The target was an Lrp/AsnC family transcriptional regulator from Rhodobacterales.

Target sequence: MLDDIDRRILRLLQADPATAMPELAEATGLTPARATRRVDRLRADRIIQGSHAIIHWPALGYAVSVSLRITLDKAVARAFDEFISAARAVPEVIEIQTFLGRVDVRLSLIARDLSDYQRIYREDVLTLPHIADIEALMTVASVKSDESLPL

Starting minibinder: SRRTLMLVEADGRTYLYEVFPEDGKVHVVITKSSGEEFELVFPEETSRADVFDRGFNLLLEIIKAD

All structures and binding outcomes here were predicted from modeled complexes, and none was measured.

## Candidate 1: positions 53 and 56

Two mutations in the binder's helix, aspartate 53 to tyrosine and phenylalanine 56 to tyrosine, were computed to be strongly unfavorable. Asp53 had formed a salt bridge with target Arg122, while Phe56 lay against target Leu114, Tyr117 and Gln118. The model could not place the variant reliably. Losing the charge pair or burying a hydroxyl could each have been responsible.

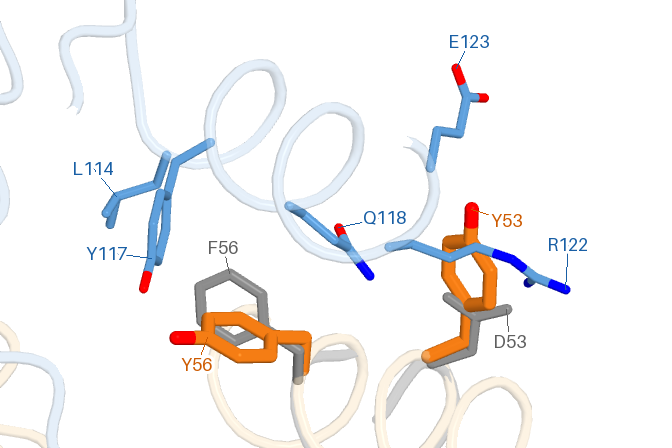
Tyrosines replacing Asp53 and Phe56, overlaid on the earlier pose near target Leu114, Tyr117, Gln118 and Arg122, with old side chains gray, new ones orange and target residues blue. Here and below, any dashes link polar atoms that lie close in one sampled model; the description keeps to bonds found in a majority of the models.

## Candidate 2: position 2

Changing arginine 2 to asparagine in the binder's N-terminal loop made binding far less likely, by the model. The backbone hydrogen bond to target Ala132 disappeared, and Asn2 only grazed target Asp133. Binder Arg3 and Leu5 also lost their bonds to target Ile134, suggesting that the pairing between binder and target strands had frayed.

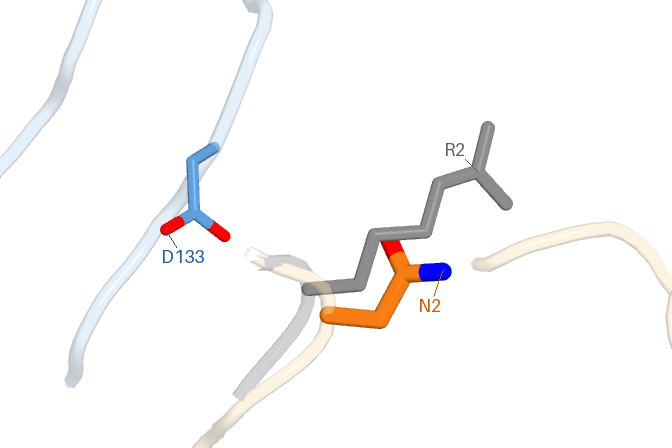
Arginine 2 to asparagine beside target Asp133, with the old binder overlaid on the new pose.

## Candidate 3: position 10

Alanine 10 to glutamate, in the binder's first strand, came out far behind in the prediction. Both side chains merely brushed target Leu114, yet the distant backbone bonds to target Asp133 and Ile134 were lost. A charge may be unwelcome near leucine, but the local contacts did not explain that distant loss.

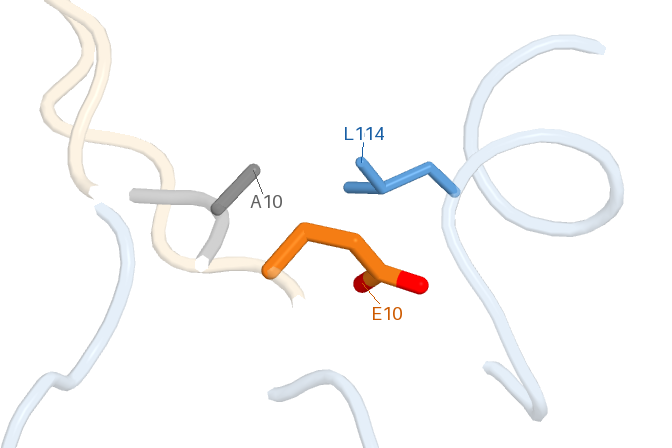
Alanine 10 to glutamate near target Leu114.

## Candidate 4: positions 2 and 52

Arginine 2 to leucine with phenylalanine 52 to valine was computed to be highly unfavorable. From the binder's helix, Phe52 had reached target Gln118, Tyr121, Arg122 and Leu126; the smaller valine kept only Tyr121 and Leu126. Binder Leu2 settled against Tyr121 as the pose shifted, and binder Ser1 took up strand pairing. The effects of the two mutations could not be separated.

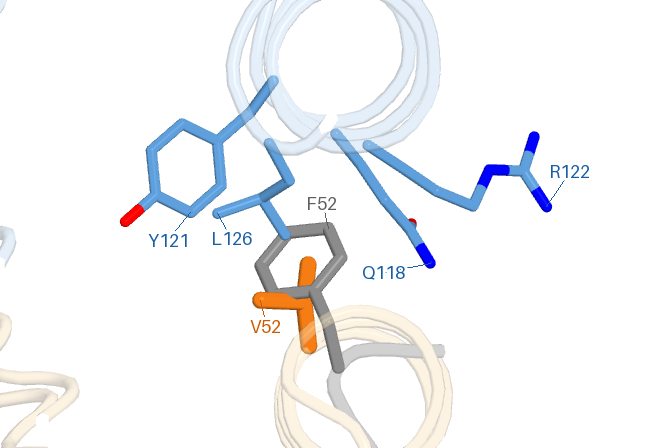
Phenylalanine 52 to valine among target Gln118, Tyr121, Arg122 and Leu126.

## Candidate 5: positions 3 and 10

With arginine 3 to tyrosine and alanine 10 to valine, both in the first strand, the binder fell far behind in the prediction. Arg3 had bonded through its backbone to target Asp133 and Ile134, which Tyr3 scarcely reached. Val10 remained marginal to target Leu114. Binder Leu5 and Leu7 also lost backbone bonds, so one or both mutations apparently loosened the strand.

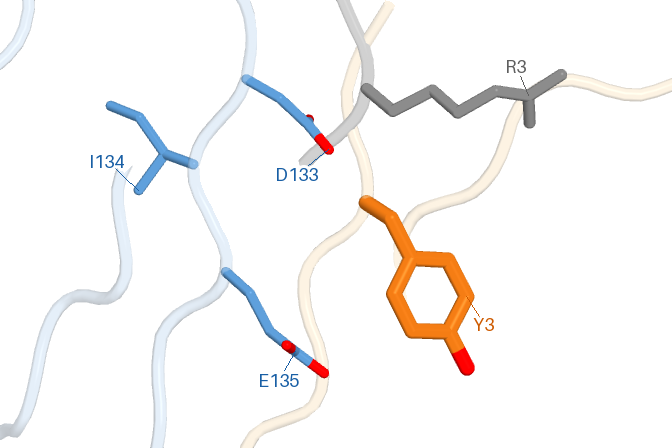
Arginine 3 to tyrosine beside target Asp133, Ile134 and Glu135.

## Candidate 6: positions 52 and 56

Phenylalanine 52 to leucine and phenylalanine 56 to tyrosine left the binder much less likely to bind, by the model. The two rings had covered the target helix from Leu114 to Arg122, and no dependable complex emerged after the change. Leucine offers less surface and tyrosine adds polarity; either might have disrupted this packing.

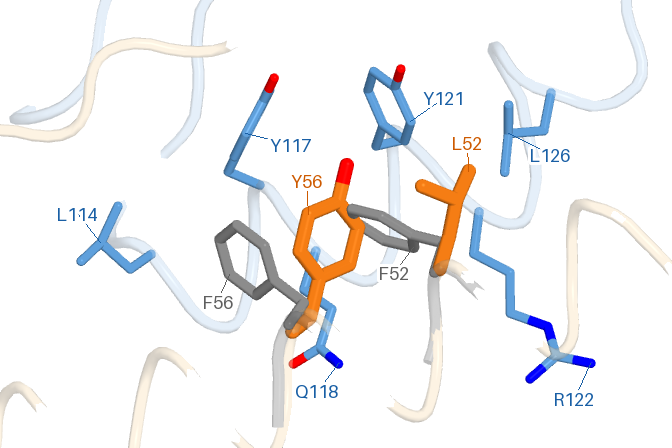
Leucine and tyrosine replacing Phe52 and Phe56, overlaid on the earlier pose near target Leu114, Tyr117, Tyr121 and Leu126.

## Candidate 7: position 63

Isoleucine 63 to methionine, near the end of the binder's helix, was computed to be favorable and became the working design. Isoleucine had only skimmed target Leu114, whereas methionine rested against it, probably because its longer, flexible chain spanned the gap. Binder Glu9 gained backbone bonds to target Met138 and Val140, and binder Ser1 bonded to target Asp133, although some packing by the binder's strand was lost.

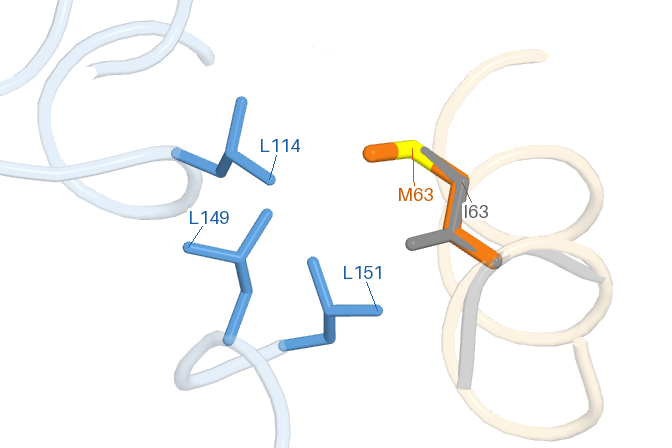
Isoleucine 63 to methionine near target Leu114, Leu149 and Leu151, with the old binder overlaid on the new pose.

## Candidate 8: positions 52 and 56

Phenylalanine 52 to leucine, now with phenylalanine 56 to glutamate, trailed the working design by a wide margin in the prediction. Binder Phe56 had been surrounded by target Leu114, Tyr117, Gln118 and Met138, and the variant's placement was uncertain. Burying a carboxylate there would probably be costly, though Leu52 may have contributed.

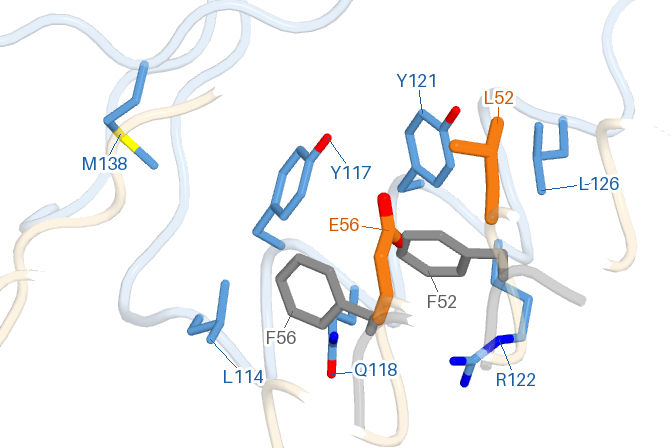
Leucine and glutamate replacing Phe52 and Phe56 among target Leu114, Tyr117, Tyr121, Leu126 and Met138.

## Candidate 9: position 5

The model rated leucine 5 to phenylalanine, in the binder's first strand, far less likely to bind. Phe5 kept the backbone bonds to target Ile134 and Ala136 and added packing with target Glu135 and Leu137. Farther along, binder Glu9 and Ala10 lost their hold on the target's Met138–Val140 stretch. The ring may have displaced the strand despite its own extra contacts.

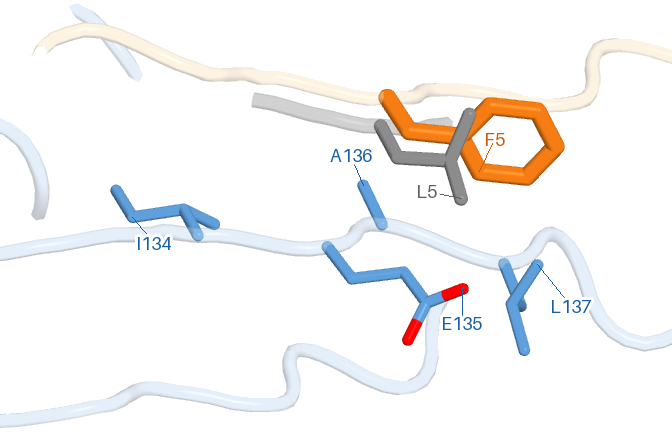
Leucine 5 to phenylalanine along target Ile134, Glu135, Ala136 and Leu137.

## Candidate 10: position 8

Valine 8 to phenylalanine, in the same strand, came out about level in the prediction and was not kept. Valine had touched target Met138; the ring also reached target Leu114 and Tyr117. Binder Glu9 and Ala10 lost the same contacts as in the previous candidate, but binder Arg2 regained its bond to target Ala132. The gains plausibly offset the losses.

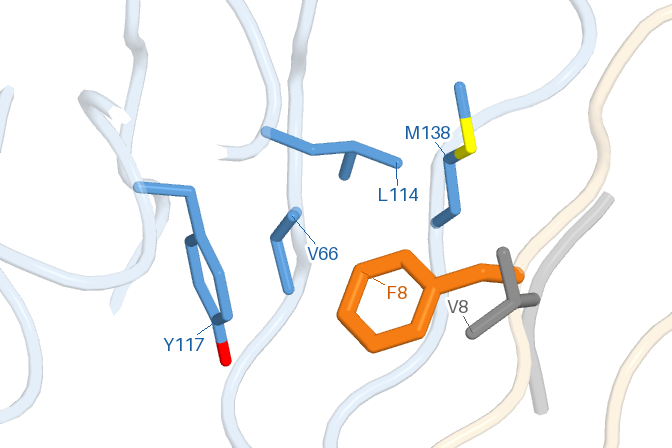
Valine 8 to phenylalanine among target Val66, Leu114, Tyr117 and Met138.

## Candidate 11: positions 1 and 8

Serine 1 to lysine together with valine 8 to alanine was computed to be very unfavorable. Ser1, at the binder's tip, had hydrogen-bonded to target Asp133, and Val8 had covered target Met138. No convincing binding arrangement was found. Alanine may have left a hydrophobic gap, but the lysine's part remained unknown.

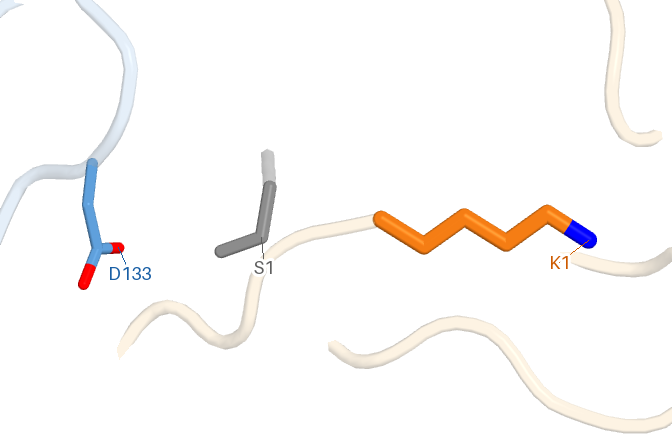
Serine 1 to lysine near target Asp133.

## Candidate 12: position 60

Leucine 60 to phenylalanine put the binder far behind in the prediction. This helix residue had sat against target Leu114, and the variant could not be positioned with confidence. Since both side chains are hydrophobic, the likely difficulty was fitting a larger, rigid ring.

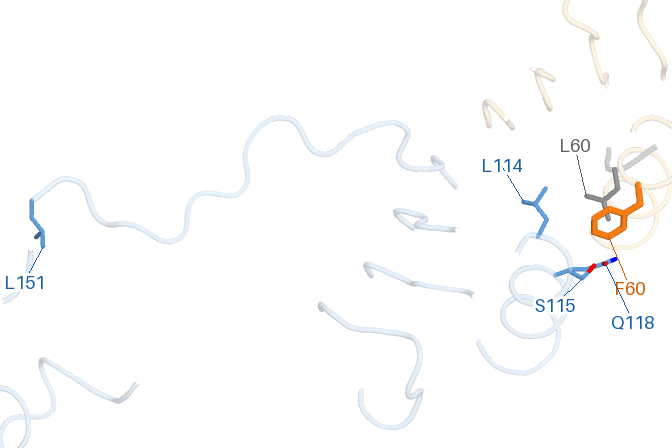
Leucine 60 to phenylalanine near target Leu114, Ser115, Gln118 and Leu151.

## Candidate 13: position 48

Arginine 48 to glutamate, early in the binder's helix, was computed to be roughly neutral and was not adopted. Arginine had made only glancing contact with target Leu126 and Ile131, and glutamate with Leu126 alone. Binder Arg2 picked up contacts with both, while binder Ser1 lost its bond to target Asp133. Tolerance of a charge reversal suggested a peripheral position.

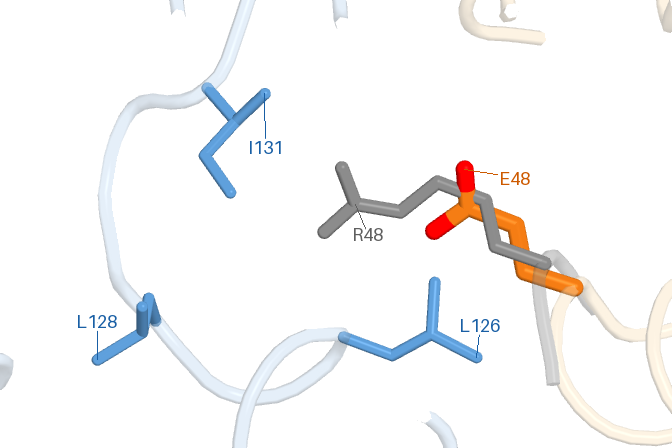
Arginine 48 to glutamate near target Leu126, Leu128 and Ile131.

## Candidate 14: positions 9 and 60

Combining glutamate 9 to serine with leucine 60 to tyrosine made binding much less likely, by the model. Binder Glu9 had lain against target Leu137 while pairing with target Met138 and Val140, and Leu60 had met target Leu114. The complex was poorly defined. This fitted the earlier difficulty with a ring at position 60, although serine could also have weakened the strand.

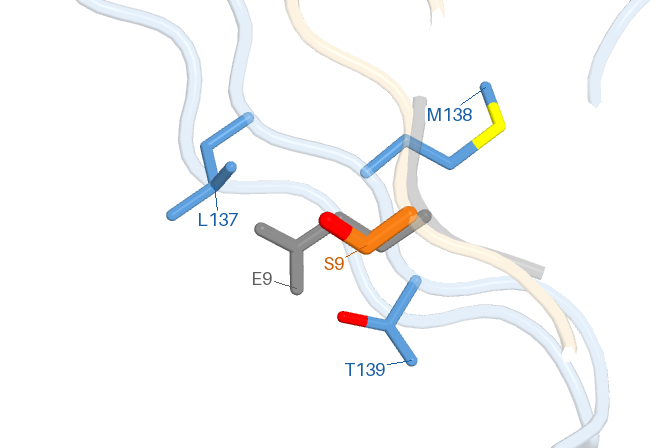
Glutamate 9 to serine beside target Leu137, Met138 and Thr139.

## Candidate 15: positions 7 and 48

Leucine 7 to tryptophan with arginine 48 to leucine came out ahead in the prediction, and both entered the working design. In the binder's strand, Trp7 preserved the backbone bonds to target Ala136 and Met138 but gave up leucine's packing with target Leu137. Leu48 hardly met target Leu126. Binder Arg2 and Met6 gained packing with target Ile131 and Met138, respectively, so the benefit may have been indirect.

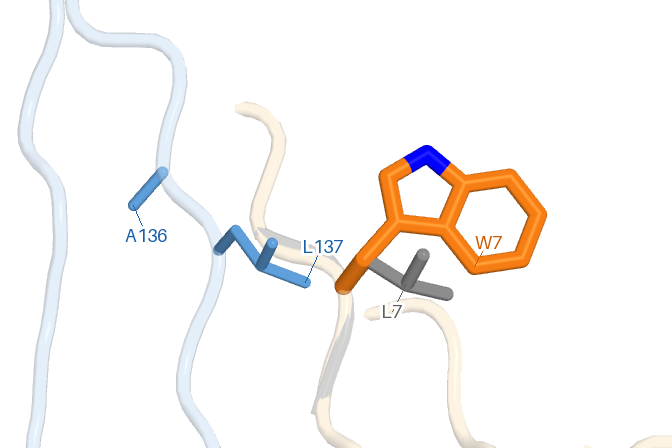
Leucine 7 to tryptophan beside target Ala136 and Leu137.

## Candidate 16: position 7

Reverting tryptophan 7 to leucine was computed to be strongly unfavorable, so tryptophan stayed. Packing with target Leu137 returned, but binder Arg3 lost its backbone bond to target Asp133. Tryptophan therefore mattered to the prediction, at least alongside binder Leu48. The contacts did not show why; it may have steadied the binder's strand.

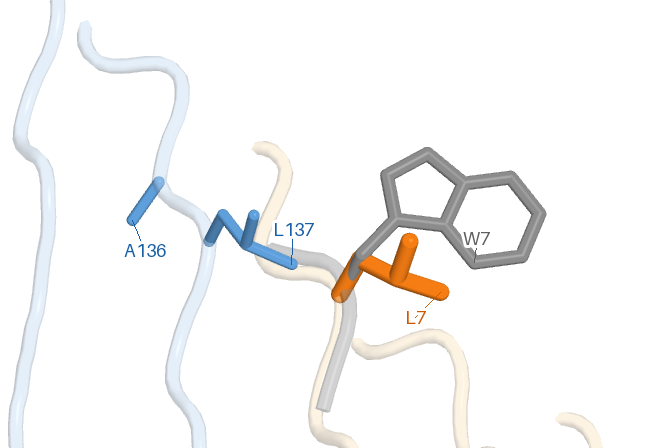
Tryptophan 7 to leucine beside target Ala136 and Leu137.

## The resulting design

The best design, candidate 15, carried Trp7, Leu48 and Met63. It came out far ahead of the starting binder in the prediction, with a confidently modeled interface.

Final sequence: SRRTLMWVEADGRTYLYEVFPEDGKVHVVITKSSGEEFELVFPEETSLADVFDRGFNLLLEIMKAD

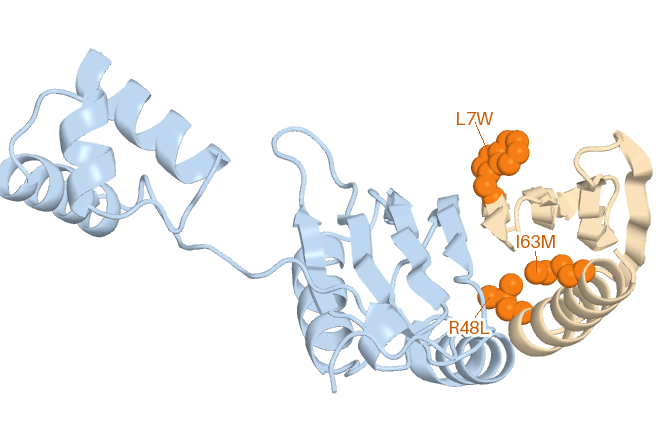
The final complex, with the target pale blue, the binder pale orange and side chains differing from the start as orange spheres.

The predictions favored a binder strand pairing with target Asp133 through Val140, using the backbones of binder residues 3, 5, 7 and 9. Within and beside that strand, they preferred Arg2 to asparagine, Leu5 to phenylalanine, Trp7 to leucine and Ala10 to glutamate. Position 8, facing target Met138, accepted valine or phenylalanine.

They also favored a largely hydrophobic helix face. Binder Phe52 lay against target Tyr121 and Leu126, and Phe56 against target Leu114, Tyr117 and Met138. Leu60 and the flexible Met63 further covered target Leu114. Alongside them, binder Asp53 paired with target Arg122 and Asn57 bonded to target Gln118, while position 48 tolerated either charge.

The model argued against aromatic rings at position 60 and mutations that frayed the strand pairing near target Ile134. Smaller residues at 52, polar groups at 56 and loss of the charge at 53 also looked risky, though these were tested only in combinations.